# Antibody design against a hemerythrin-like protein

This site posed a problem of mixed chemistry: a largely helical surface where acidic side chains lay among aromatic and aliphatic ones, with basic residues nearby. A binder had to cover the nonpolar patches without leaving buried charges unpaired. The target was a hemerythrin-like domain-containing protein from Candidatus Falkowbacteria, possibly one domain of it, and the binder was an antibody Fv. All structures and binding effects described here were predicted by computation, and none was measured.

Target sequence: MPLLEWKDDYSVGVEEFDRQHKKMFGLINGLHDKMREKIMDKNDLEKLLAELSAYAEEHLKTEEKYFALYDYPQKEAHAKTHDTYREKIRDFMAAEQDHFASFEIMDFLEDWWLGHVITMDKAYEPFFKEKIKP

Starting design: VH: EVQLVESGGGLVQPGGSLRLSCAASGFTDDFYMMHWVRQAPGKGLEWVAGIYPQSGYTYYADSVKGRFTISADTSKNTAYLQMNSLRAEDTAVYYCARKQYDGTRAREYWGQGTLVTVSS VL: DIQMTQSPSSLSASVGDRVTITCRASQDDGYRFAWYQQKPGKAPKLLISWAIFLQSGVPSRFSGSGSGTDFTLTISSLQPEDFATYYCQQRDSSSWTFGQGTKVEIK

Predicted starting complex, target first:
């Protein structure tokens, strides 16, 4: 059973963003699967976090670009939550010194990504649903 | 100093209503999910409800769904539990609990609880 | 919903004894599994998260093990301050489920 199971009501009505959110869940679930086997070593954690961080930043920038392009009314409040995420990831990367760091990072990733998708991203569905074309 | 303080407990008749508060102080940014957990006298712990305070997204235990409503006011750093159609089995100490990150370390904080007595 | 079955409901042991408490989840919904300690009149205290991850400030005599649906809390050398009720807990992204508790009496 994956940690983050995608459900249809998580959709934000924009196919590109839904695809990106599903991939984010997949990357987080991949990290979680490694933890189910054993405590992940530092090299595995760093590699998975780098892959996850690169994709996450690409996704967050894509949303912020669309917020600016379409003048999404809550763009500043939404982007601030992205900056909070970025700050936390920098903190985790700076402090990654022992193999138990993976448990702390997993708590944060699950908390932030699910909560962000079902709250902040879901909130933009009525605005973007008909504005962004495939 | 990080602190959670529950209030609003008291004696209420079956079928009555009561509103609990969980006031948070010393917490930094980023509201994480806040939880209510109750414990009937001499019994174990029972999770009741949870909320993401910033968005208002909520979850409920089956035992309270439709009767209890969890909410939050982020400007006051306070979560609420509105309890309606109260029953004798709702008698319990009600705790709130919440996580905070200090750097990269998560800590879980609990209040001291507030007693709700539902008595006919 | 997940059901958590703890065993035993209570136990008595002497200082220095090795104590084990077991918990079985009705289904494997991930392994966000925790152990809590609660002393009379106090709020619960998180001891172990992710089945094995000891929380800061918790003595090393506490350890967790298990996976899937079967989990164990071990106290390697029971101390007088370990008199308490212990709860297992499983959580998914939306809810928490506690076991019924195990009361540990020190004799």
């Amino acid at each position: 059973m994956p940690l983050l199971e995608w459900k249809d009501d998580y959709s934000v009505g924009v196919e590109e963003f839904d695809r990106q959110h599903k991939k984010m869940f997949g990357l987080i679930n991949g990290l979680h699967d490694k933890m189910r086997e054993k405590i992940m070593d530092k090299n595995d954690l760093e590699k998975l976090l780098a892959e996850l961080s690169a994709y996450a930043e690409e996704h967050l920038k894509t949303e912020e670009k669309y917020f600016a392009l379409y003048d999404y009314p809550q763009k500043e409040a939404h982007a601030k939550t992205h900056d909070t995420y970025r700050e936390k990831i920098r903190d985790f990367m700076a402090a990654e010194q022992d193999h138990f760091a993976s448990f702390e990072i997993m708590d944060f990733l699950e908390d932030w990504w699910l909560g962000h998708v079902i709250t902040m991203d879901k909130a933009y569905e009525p605005f973007f649903k008909e504005k962004i074309k495939p | 100093e990080v602190q959670l303080v529950e209030s609003g407990g008291g004696l209420v008749q079956p079928g009555g209503s009561l509103r609990l508060s969980c006031a948070a102080s010393g917490f930094t940014d980023d509201f994480y999910m806040m939880h209510w957990v109750r414990q009937a006298p001499g019994k174990g712990l029972e999770w009741v409800a949870g909320i993401y305070p910033q968005s208002g997204y909520t979850y409920y235990a089956d035992s309270v769904k439709g009767r209890f409503t969890i909410s939050a006011d982020t400007s006051k750093n306070t979560a609420y539990l509105q309890m309606n159609s109260l029953r004798a089995e709702d008698t319990a100490v009600y705790y709130c609990a919440r996580k905070q990150y200090d750097g990269t370390r998560a800590r879980e904080y609990w209040g001291q609880g507030t007693l709700v007595t539902v008595s006919s | 919903d997940i059901q958590m079955t703890q065993s035993p409901s209570s136990l008595s042991a002497s200082v220095g004894d090795r104590v084990t408490i077991t918990c079985r989840a009705s289904q494997d919904d991930g392994y966000r599994f925790a152990w809590y300690q609660q002393k009379p009149g106090k709020a619960p205290k998180l001891l172990i998260s992710w089945a094995i991850f000891l929380q800061s400030g918790v003595p090393s005599r506490f350890s967790g093990s298990g996976s899937g649906t079967d989990f164990t809390l071990t106290i390697s050398s029971l101390q007088p301050e370990d008199f308490a009720t212990y709860y297992c807990q499983q959580r998914d992204s939306s809810s928490w489920t506690f076991g019924q508790g195990t009361k540990v009496e020190i004799k």

Numbering runs sequentially along each chain. Binder residues are marked heavy-chain or light-chain, and unmarked residues belong to the target.

1. With light-chain Phe53His and Ser93Ala, the variant ranked better than the start. In CDR-L2, light-chain Phe53 had packed against Phe100, Phe103 and Glu104. Histidine kept the Phe103 contact and hydrogen-bonded to Glu104, so a polar ring plausibly suited this border between aromatic and acidic surface. Light-chain position 93 remained peripheral. Both edits were carried forward.

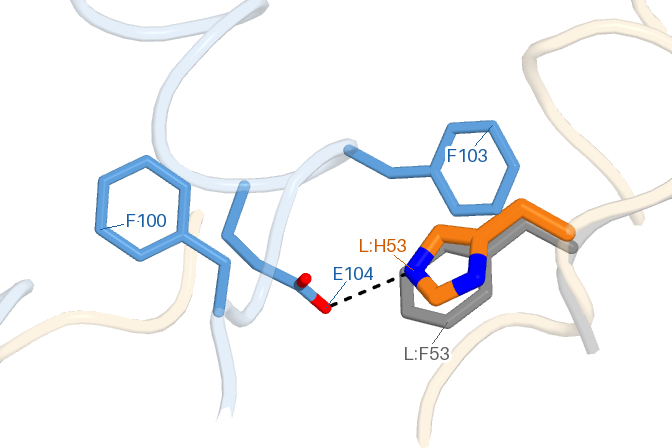
Light-chain Phe53His beside Phe100, Phe103 and Glu104, with the old side chain gray, the new one orange and target residues blue. Throughout, dashed lines are the polar contacts of just the one model drawn; some don't hold up in repeat predictions, and the text doesn't count them.

2. Heavy-chain Tyr57Thr and light-chain Ile52Thr lowered predicted affinity sharply. The CDR-H2 tyrosine had hydrogen-bonded to Asp9 and packed on Asp9, Tyr10 and Ile118, whereas threonine only grazed Ile118 and Thr119. The light-chain threonine loosened contact with Phe103, and the pose shifted. Both replacements probably offered too little nonpolar surface, and neither was kept.

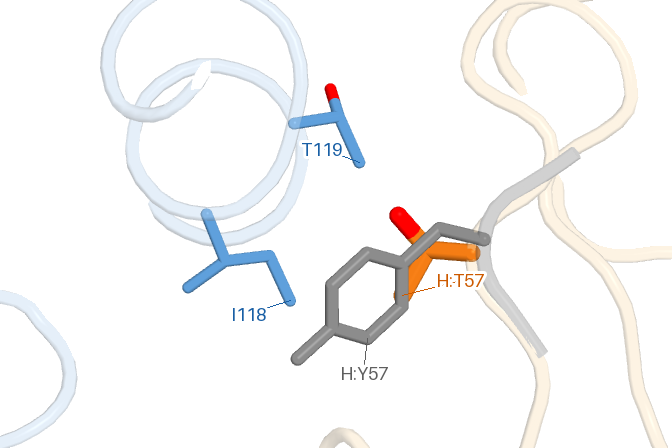
Heavy-chain Tyr57Thr near Ile118 and Thr119, with the old binder overlaid on the new pose.

3. Predicted affinity rose with heavy-chain Phe31Tyr and Lys99Arg plus light-chain Tyr31Asp and Asp92Leu. In a shifted pose, the CDR-H1 tyrosine kept contact with Trp112, traded Thr81 and Met120 for Thr84 and Phe108, and hydrogen-bonded to the backbone of Asp111 and Trp112. The arginine in CDR-H3 bridged Asp107 and Asp111, where lysine had paired only with Asp111. Light-chain Asp31 exchanged packing on Met1 for a salt bridge with Arg36, while light-chain Leu92 made no steady contact. Better polar pairing may explain the gain, and all four edits were retained.

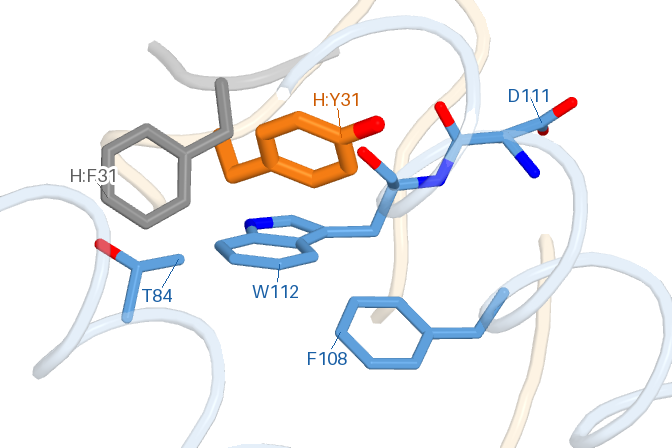
Heavy-chain Phe31Tyr with Thr84, Phe108, Asp111 and Trp112, the old binder overlaid on the new pose.

4. Heavy-chain Asp30Tyr and Ala106Gly with light-chain Asp28Ser and Arg32Tyr ranked far worse than the best design so far. Salt bridges disappeared from heavy-chain Asp30 to Lys80, light-chain Asp28 to Arg36, and light-chain Arg32 to Glu110. Heavy-chain Gly106 preserved the backbone hydrogen bond to Glu104. The pose moved, and the lost charge pairs were the likely cost.

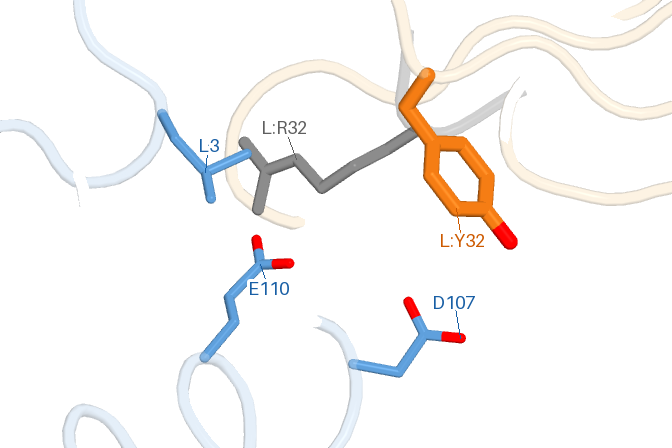
Light-chain Arg32Tyr near Leu3, Asp107 and Glu110.

5. A variant carrying heavy-chain Tyr31Phe, Tyr57Phe and Arg99Leu ranked worse. Heavy-chain Phe31 still packed on Trp112 but lacked the hydrogen bonds to the target backbone, and heavy-chain Phe57 held Ile118 but lost Thr119. Leucine barely reached Asp111 and could not replace the arginine's salt bridges, which suggested that this acidic patch needed a positive partner.

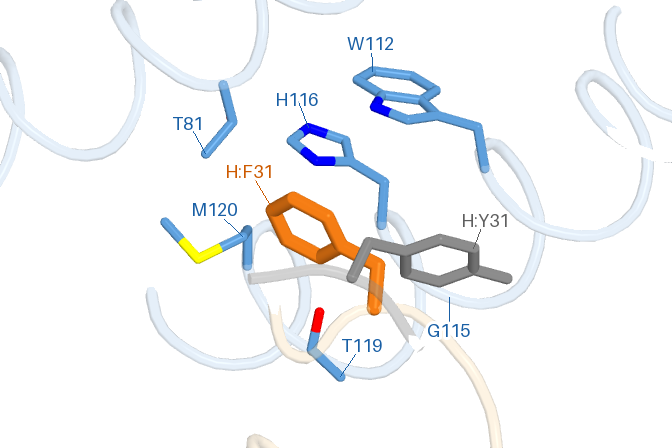
Heavy-chain Tyr31Phe among Thr81, Trp112 and Met120, with the old binder overlaid on the new pose.

6. Heavy-chain Ser55His and light-chain Trp50Val made predicted affinity fall steeply. No reliable pose emerged, so only the old contacts offered clues. The serine had hydrogen-bonded to Thr119. The CDR-L2 tryptophan had spanned Leu3, His32, Met35, Phe103, Met106 and Asp107 and hydrogen-bonded to Asp107, a role that valine was probably too small and nonpolar to fill.

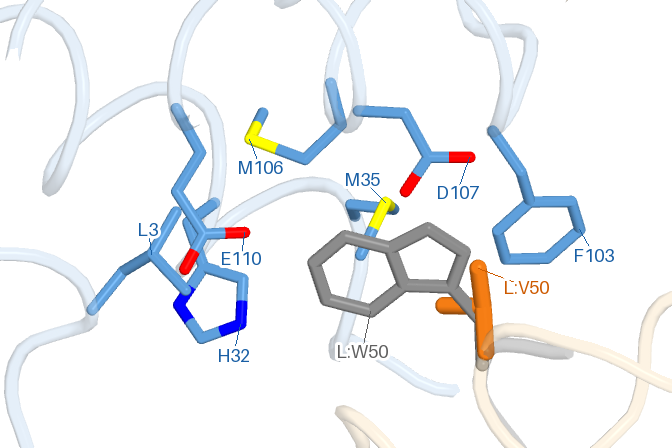
Light-chain Trp50Val near His32, Phe103, Met106 and Asp107, with the variant overlaid on the earlier pose.

7. Heavy-chain Tyr52Pro and Arg105Met with light-chain Trp50Phe ranked far worse. Again the binder could not be placed with confidence. Phenylalanine lacked the tryptophan's breadth and the ring NH available to Asp107. Both replaced heavy-chain residues had touched the target only lightly, but proline might have distorted CDR-H2, so the light-chain edit could not be blamed alone.

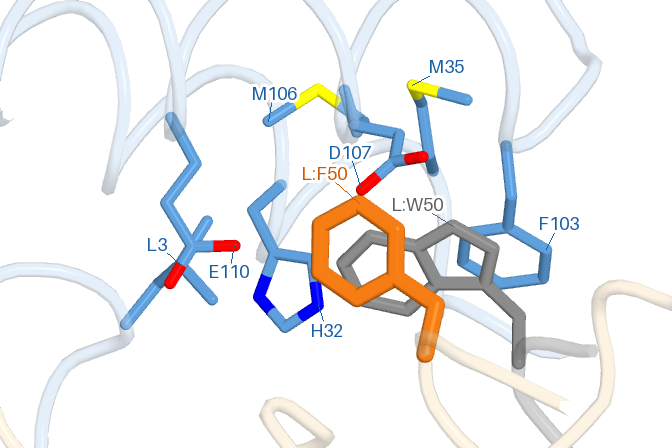
Light-chain Trp50Phe beside Leu3, His32, Phe103, Met106 and Asp107.

8. Predicted affinity dropped heavily with heavy-chain Arg99Trp and light-chain Gly30Leu, Asp31Tyr and Arg32His. The new pose was uncertain. These edits removed the charges that had paired with Asp107, Asp111, Arg36 and Glu110. Leucine may also have crowded CDR-L1, where the glycine backbone had hydrogen-bonded to His32.

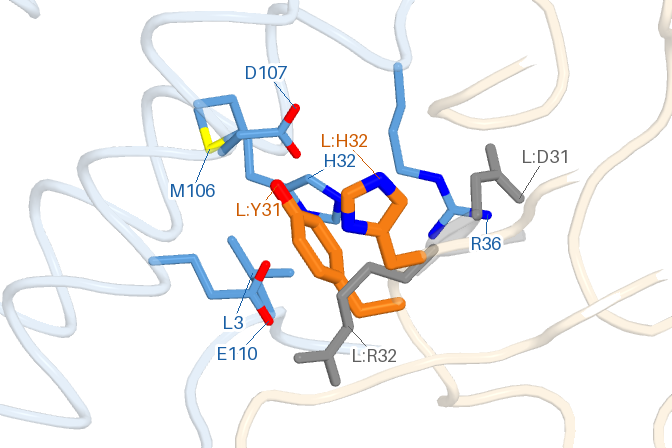
Light-chain Arg32His and Asp31Tyr near Arg36, Asp107 and Glu110, with the variant overlaid on the earlier pose.

9. Heavy-chain Tyr52Phe, Tyr57Phe, Tyr101Arg and Gly103Asp together ranked worse. Both phenylalanines packed on Ile118, and heavy-chain Asp103 made a backbone hydrogen bond to Lys88. Heavy-chain Tyr101 had packed on Lys88, Asp107 and Phe108 while hydrogen-bonding to Asp111 and the Asp107 backbone. Arginine kept Phe108 and bridged Glu104 and Asp111, but salt bridges to Lys80 and Lys88 vanished elsewhere. The new charge pairs apparently did not make up for these losses.

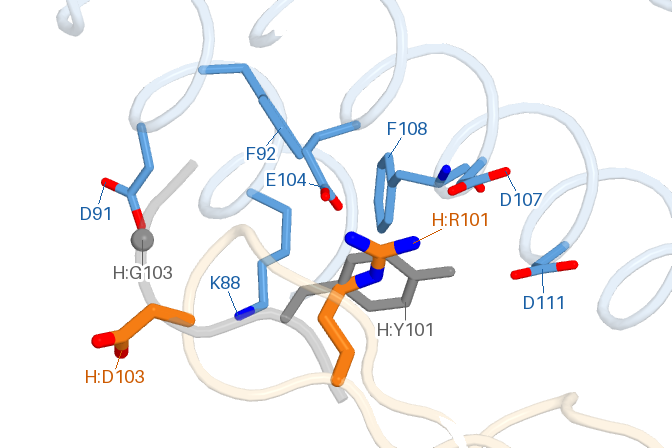
Heavy-chain Tyr101Arg and Gly103Asp near Lys88, Glu104, Phe108 and Asp111.

10. Combining heavy-chain Tyr31Ile, Gln54Ser and Ala106Asn with light-chain His53Arg caused a large fall in predicted affinity. Isoleucine retained only the Trp112 contact, and serine lost the glutamine's hold on Thr81 and Thr84. Asparagine kept the backbone bond to Glu104. Light-chain Arg53 gained a salt bridge to Glu104 and packing on Phe100, seemingly too little to offset the heavy-chain losses.

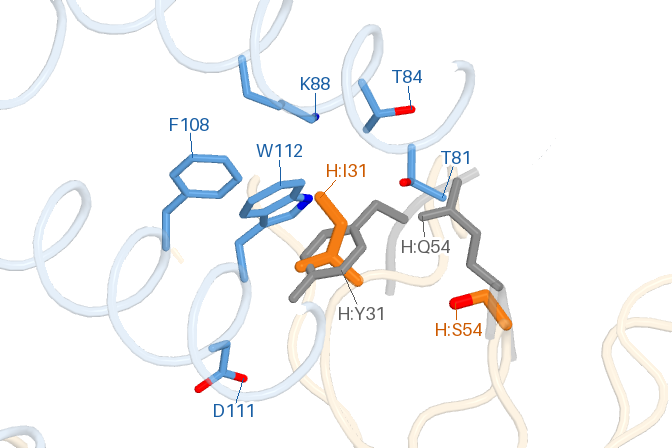
Heavy-chain Tyr31Ile and Gln54Ser near Thr81, Thr84, Phe108 and Trp112.

11. Heavy-chain Gln54Gly and Ala106Ser with light-chain Ala93Tyr ranked better. The serine added a side-chain hydrogen bond to Glu104 alongside the existing backbone bond. Glycine gave up Thr81 and Thr84, and the new tyrosine only brushed Leu3 and Glu5. Elsewhere, heavy-chain Tyr52 gained packing on Leu114 and Ile118, while salt bridges to Lys80 and Lys88 were lost. The added bond and packing may have outweighed those losses. This variant became the best design so far.

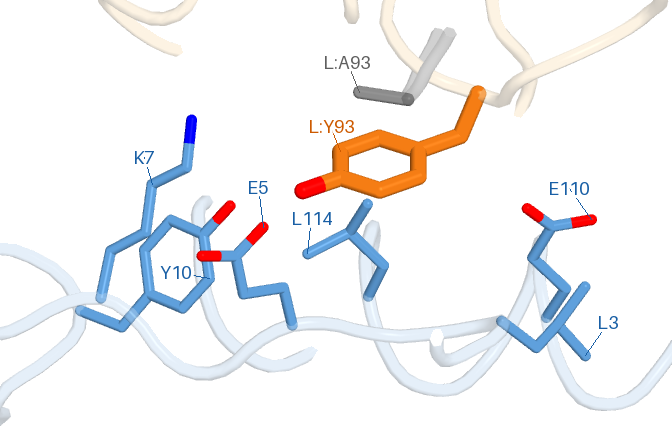
Light-chain Ala93Tyr near Leu3, Glu5 and Leu114.

12. Predicted affinity fell sharply with heavy-chain Gly54Asp and Tyr101Trp and light-chain Asp31Arg. The new aspartate found no steady partner. Tryptophan packed on Lys88 and Phe92, abandoning the tyrosine's hydrogen bonds to Asp111 and the backbone of Asp107 and Phe108. Light-chain Arg31 reached the Pro2 backbone but lost the bridge to Arg36, whose charge it would be expected to repel.

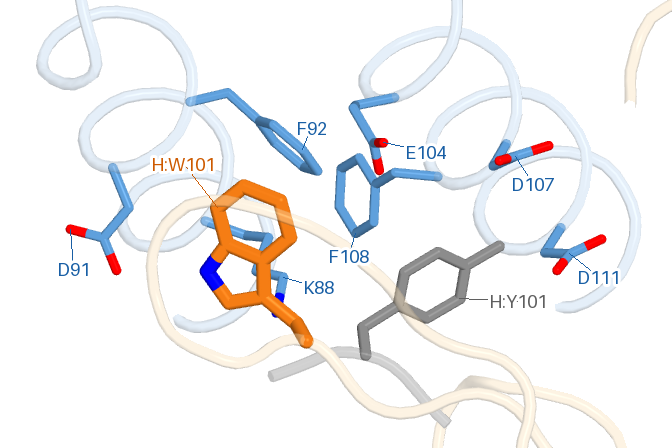
Heavy-chain Tyr101Trp among Lys88, Phe92, Asp107, Phe108 and Asp111.

13. Heavy-chain Tyr52Phe and Thr104Ala with light-chain Asp28Val ranked worse. Phenylalanine preserved the packing on Leu114, Gly115 and Ile118, so its contacts did not explain the decline. Alanine kept Phe92 but lost Asp91, and valine forfeited a salt bridge to Arg36, making these the more visible costs.

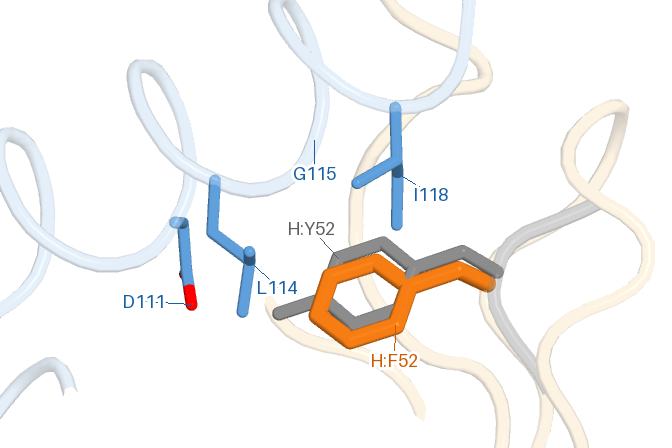
Heavy-chain Tyr52Phe beside Leu114, Gly115 and Ile118.

14. The variant with heavy-chain Asp30Asn and Tyr31His and light-chain Asp31Trp and Leu92Met ranked far worse. It yielded no dependable pose. Heavy-chain Tyr31 had covered Thr81, Trp112, Gly115, His116 and Met120, and light-chain Asp31 had paired with Arg36. Changing these probably mattered more than changing heavy-chain Asp30, which had no steady contact, or light-chain Leu92, which touched only Met1.

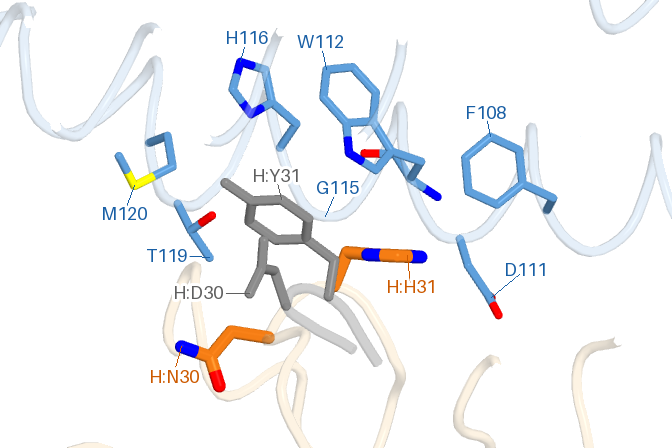
Heavy-chain Tyr31His and Asp30Asn near Trp112, His116 and Met120, with the variant overlaid on the earlier pose.

15. Heavy-chain Tyr57Leu and Arg105Ile with light-chain Leu92Met lowered predicted affinity. Leucine kept Ile118 but lost the tyrosine's packing on Asp9 and Tyr10 and its hydrogen bond to the Asp9 backbone. Isoleucine scarcely met Glu104, and methionine lost Met1. Nonpolar character alone seemed unable to replace the reach of the original side chains.

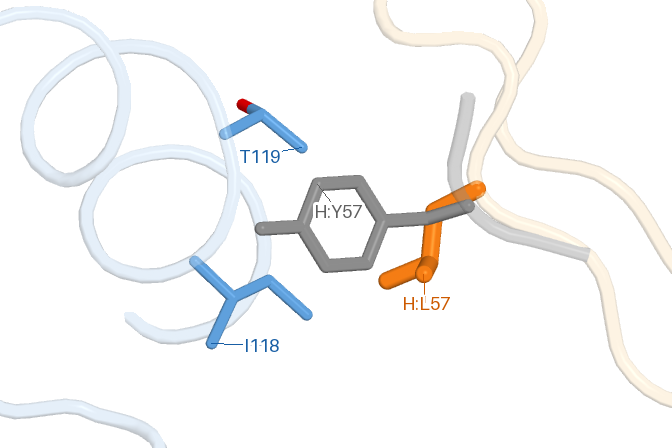
Heavy-chain Tyr57Leu near Ile118 and Thr119, with the old binder overlaid on the new pose.

16. Heavy-chain Tyr31Thr paired with light-chain Arg32Tyr ranked worse. Threonine touched Phe108 and Trp112 in place of the tyrosine's broader patch. Light-chain Tyr32 packed on Leu3 and Glu110 but could not form the arginine's salt bridge. Reduced coverage and the lost charge pair were both plausible causes.

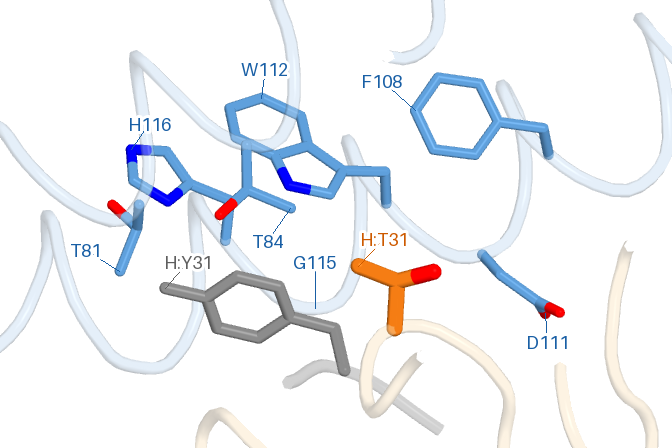
Heavy-chain Tyr31Thr near Thr81, Phe108, Trp112 and His116.

17. Predicted affinity fell steeply with heavy-chain Tyr52Phe and light-chain Asp31Asn. Here phenylalanine left Leu114, Gly115 and Ile118 for Asp111. Asparagine, similar in size to aspartate but neutral, lost the Arg36 bridge and made no steady contact. Because the same phenylalanine had kept its packing in variant 13, the missing charge may have helped unsettle the interface.

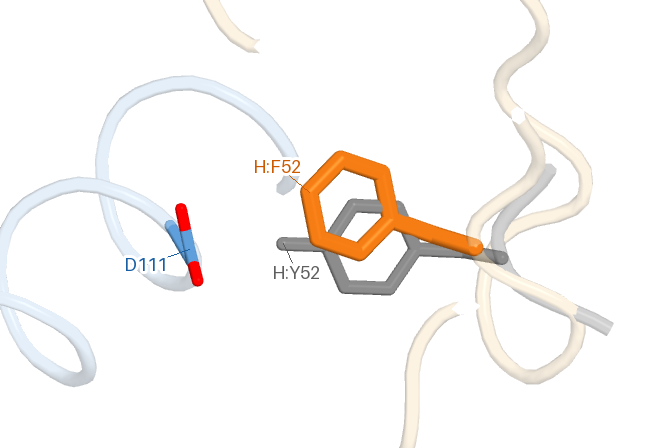
Heavy-chain Tyr52Phe beside Asp111, with the old binder overlaid on the new pose.

Variant 11 was the best design overall, ranking far better than the start with a confidently predicted interface. It carried heavy-chain Phe31Tyr, Gln54Gly, Lys99Arg and Ala106Ser, and light-chain Tyr31Asp, Phe53His, Asp92Leu and Ser93Tyr.

Final design: VH: EVQLVESGGGLVQPGGSLRLSCAASGFTDDYYMMHWVRQAPGKGLEWVAGIYPGSGYTYYADSVKGRFTISADTSKNTAYLQMNSLRAEDTAVYYCARRQYDGTRSREYWGQGTLVTVSS VL: DIQMTQSPSSLSASVGDRVTITCRASQDDGDRFAWYQQKPGKAPKLLISWAIHLQSGVPSRFSGSGSGTDFTLTISSLQPEDFATYYCQQRLYSSWTFGQGTKVEIK

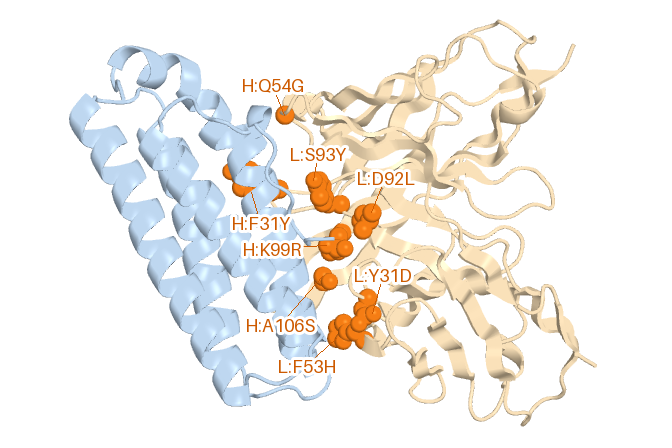
The final complex, with the target pale blue, the binder pale orange and side chains that differ from the start shown as orange spheres.

No edit was tested alone, so preferences at single positions remained inferences. The predictions favored large aromatics that could also hydrogen-bond: light-chain Trp50 over Phe103, Met106 and Asp107, heavy-chain Tyr101 at Asp107, Phe108 and Asp111, heavy-chain Tyr31 by Trp112, and heavy-chain Tyr52 and Tyr57 around Ile118.

They also favored matched charges, with heavy-chain Arg99 facing Asp111, light-chain Arg32 facing Glu110, and light-chain Asp28 and Asp31 facing Arg36. At Glu104, the best design used hydrogen-bonding partners, light-chain His53 and heavy-chain Ser106. The salt bridges to Lys80 and Lys88 appeared dispensable. The changes to avoid, on these predictions, were shrinking the aromatic anchors, swapping those tyrosines for other rings, and neutralizing or reversing the matched charges, even where the replacement offered a new contact.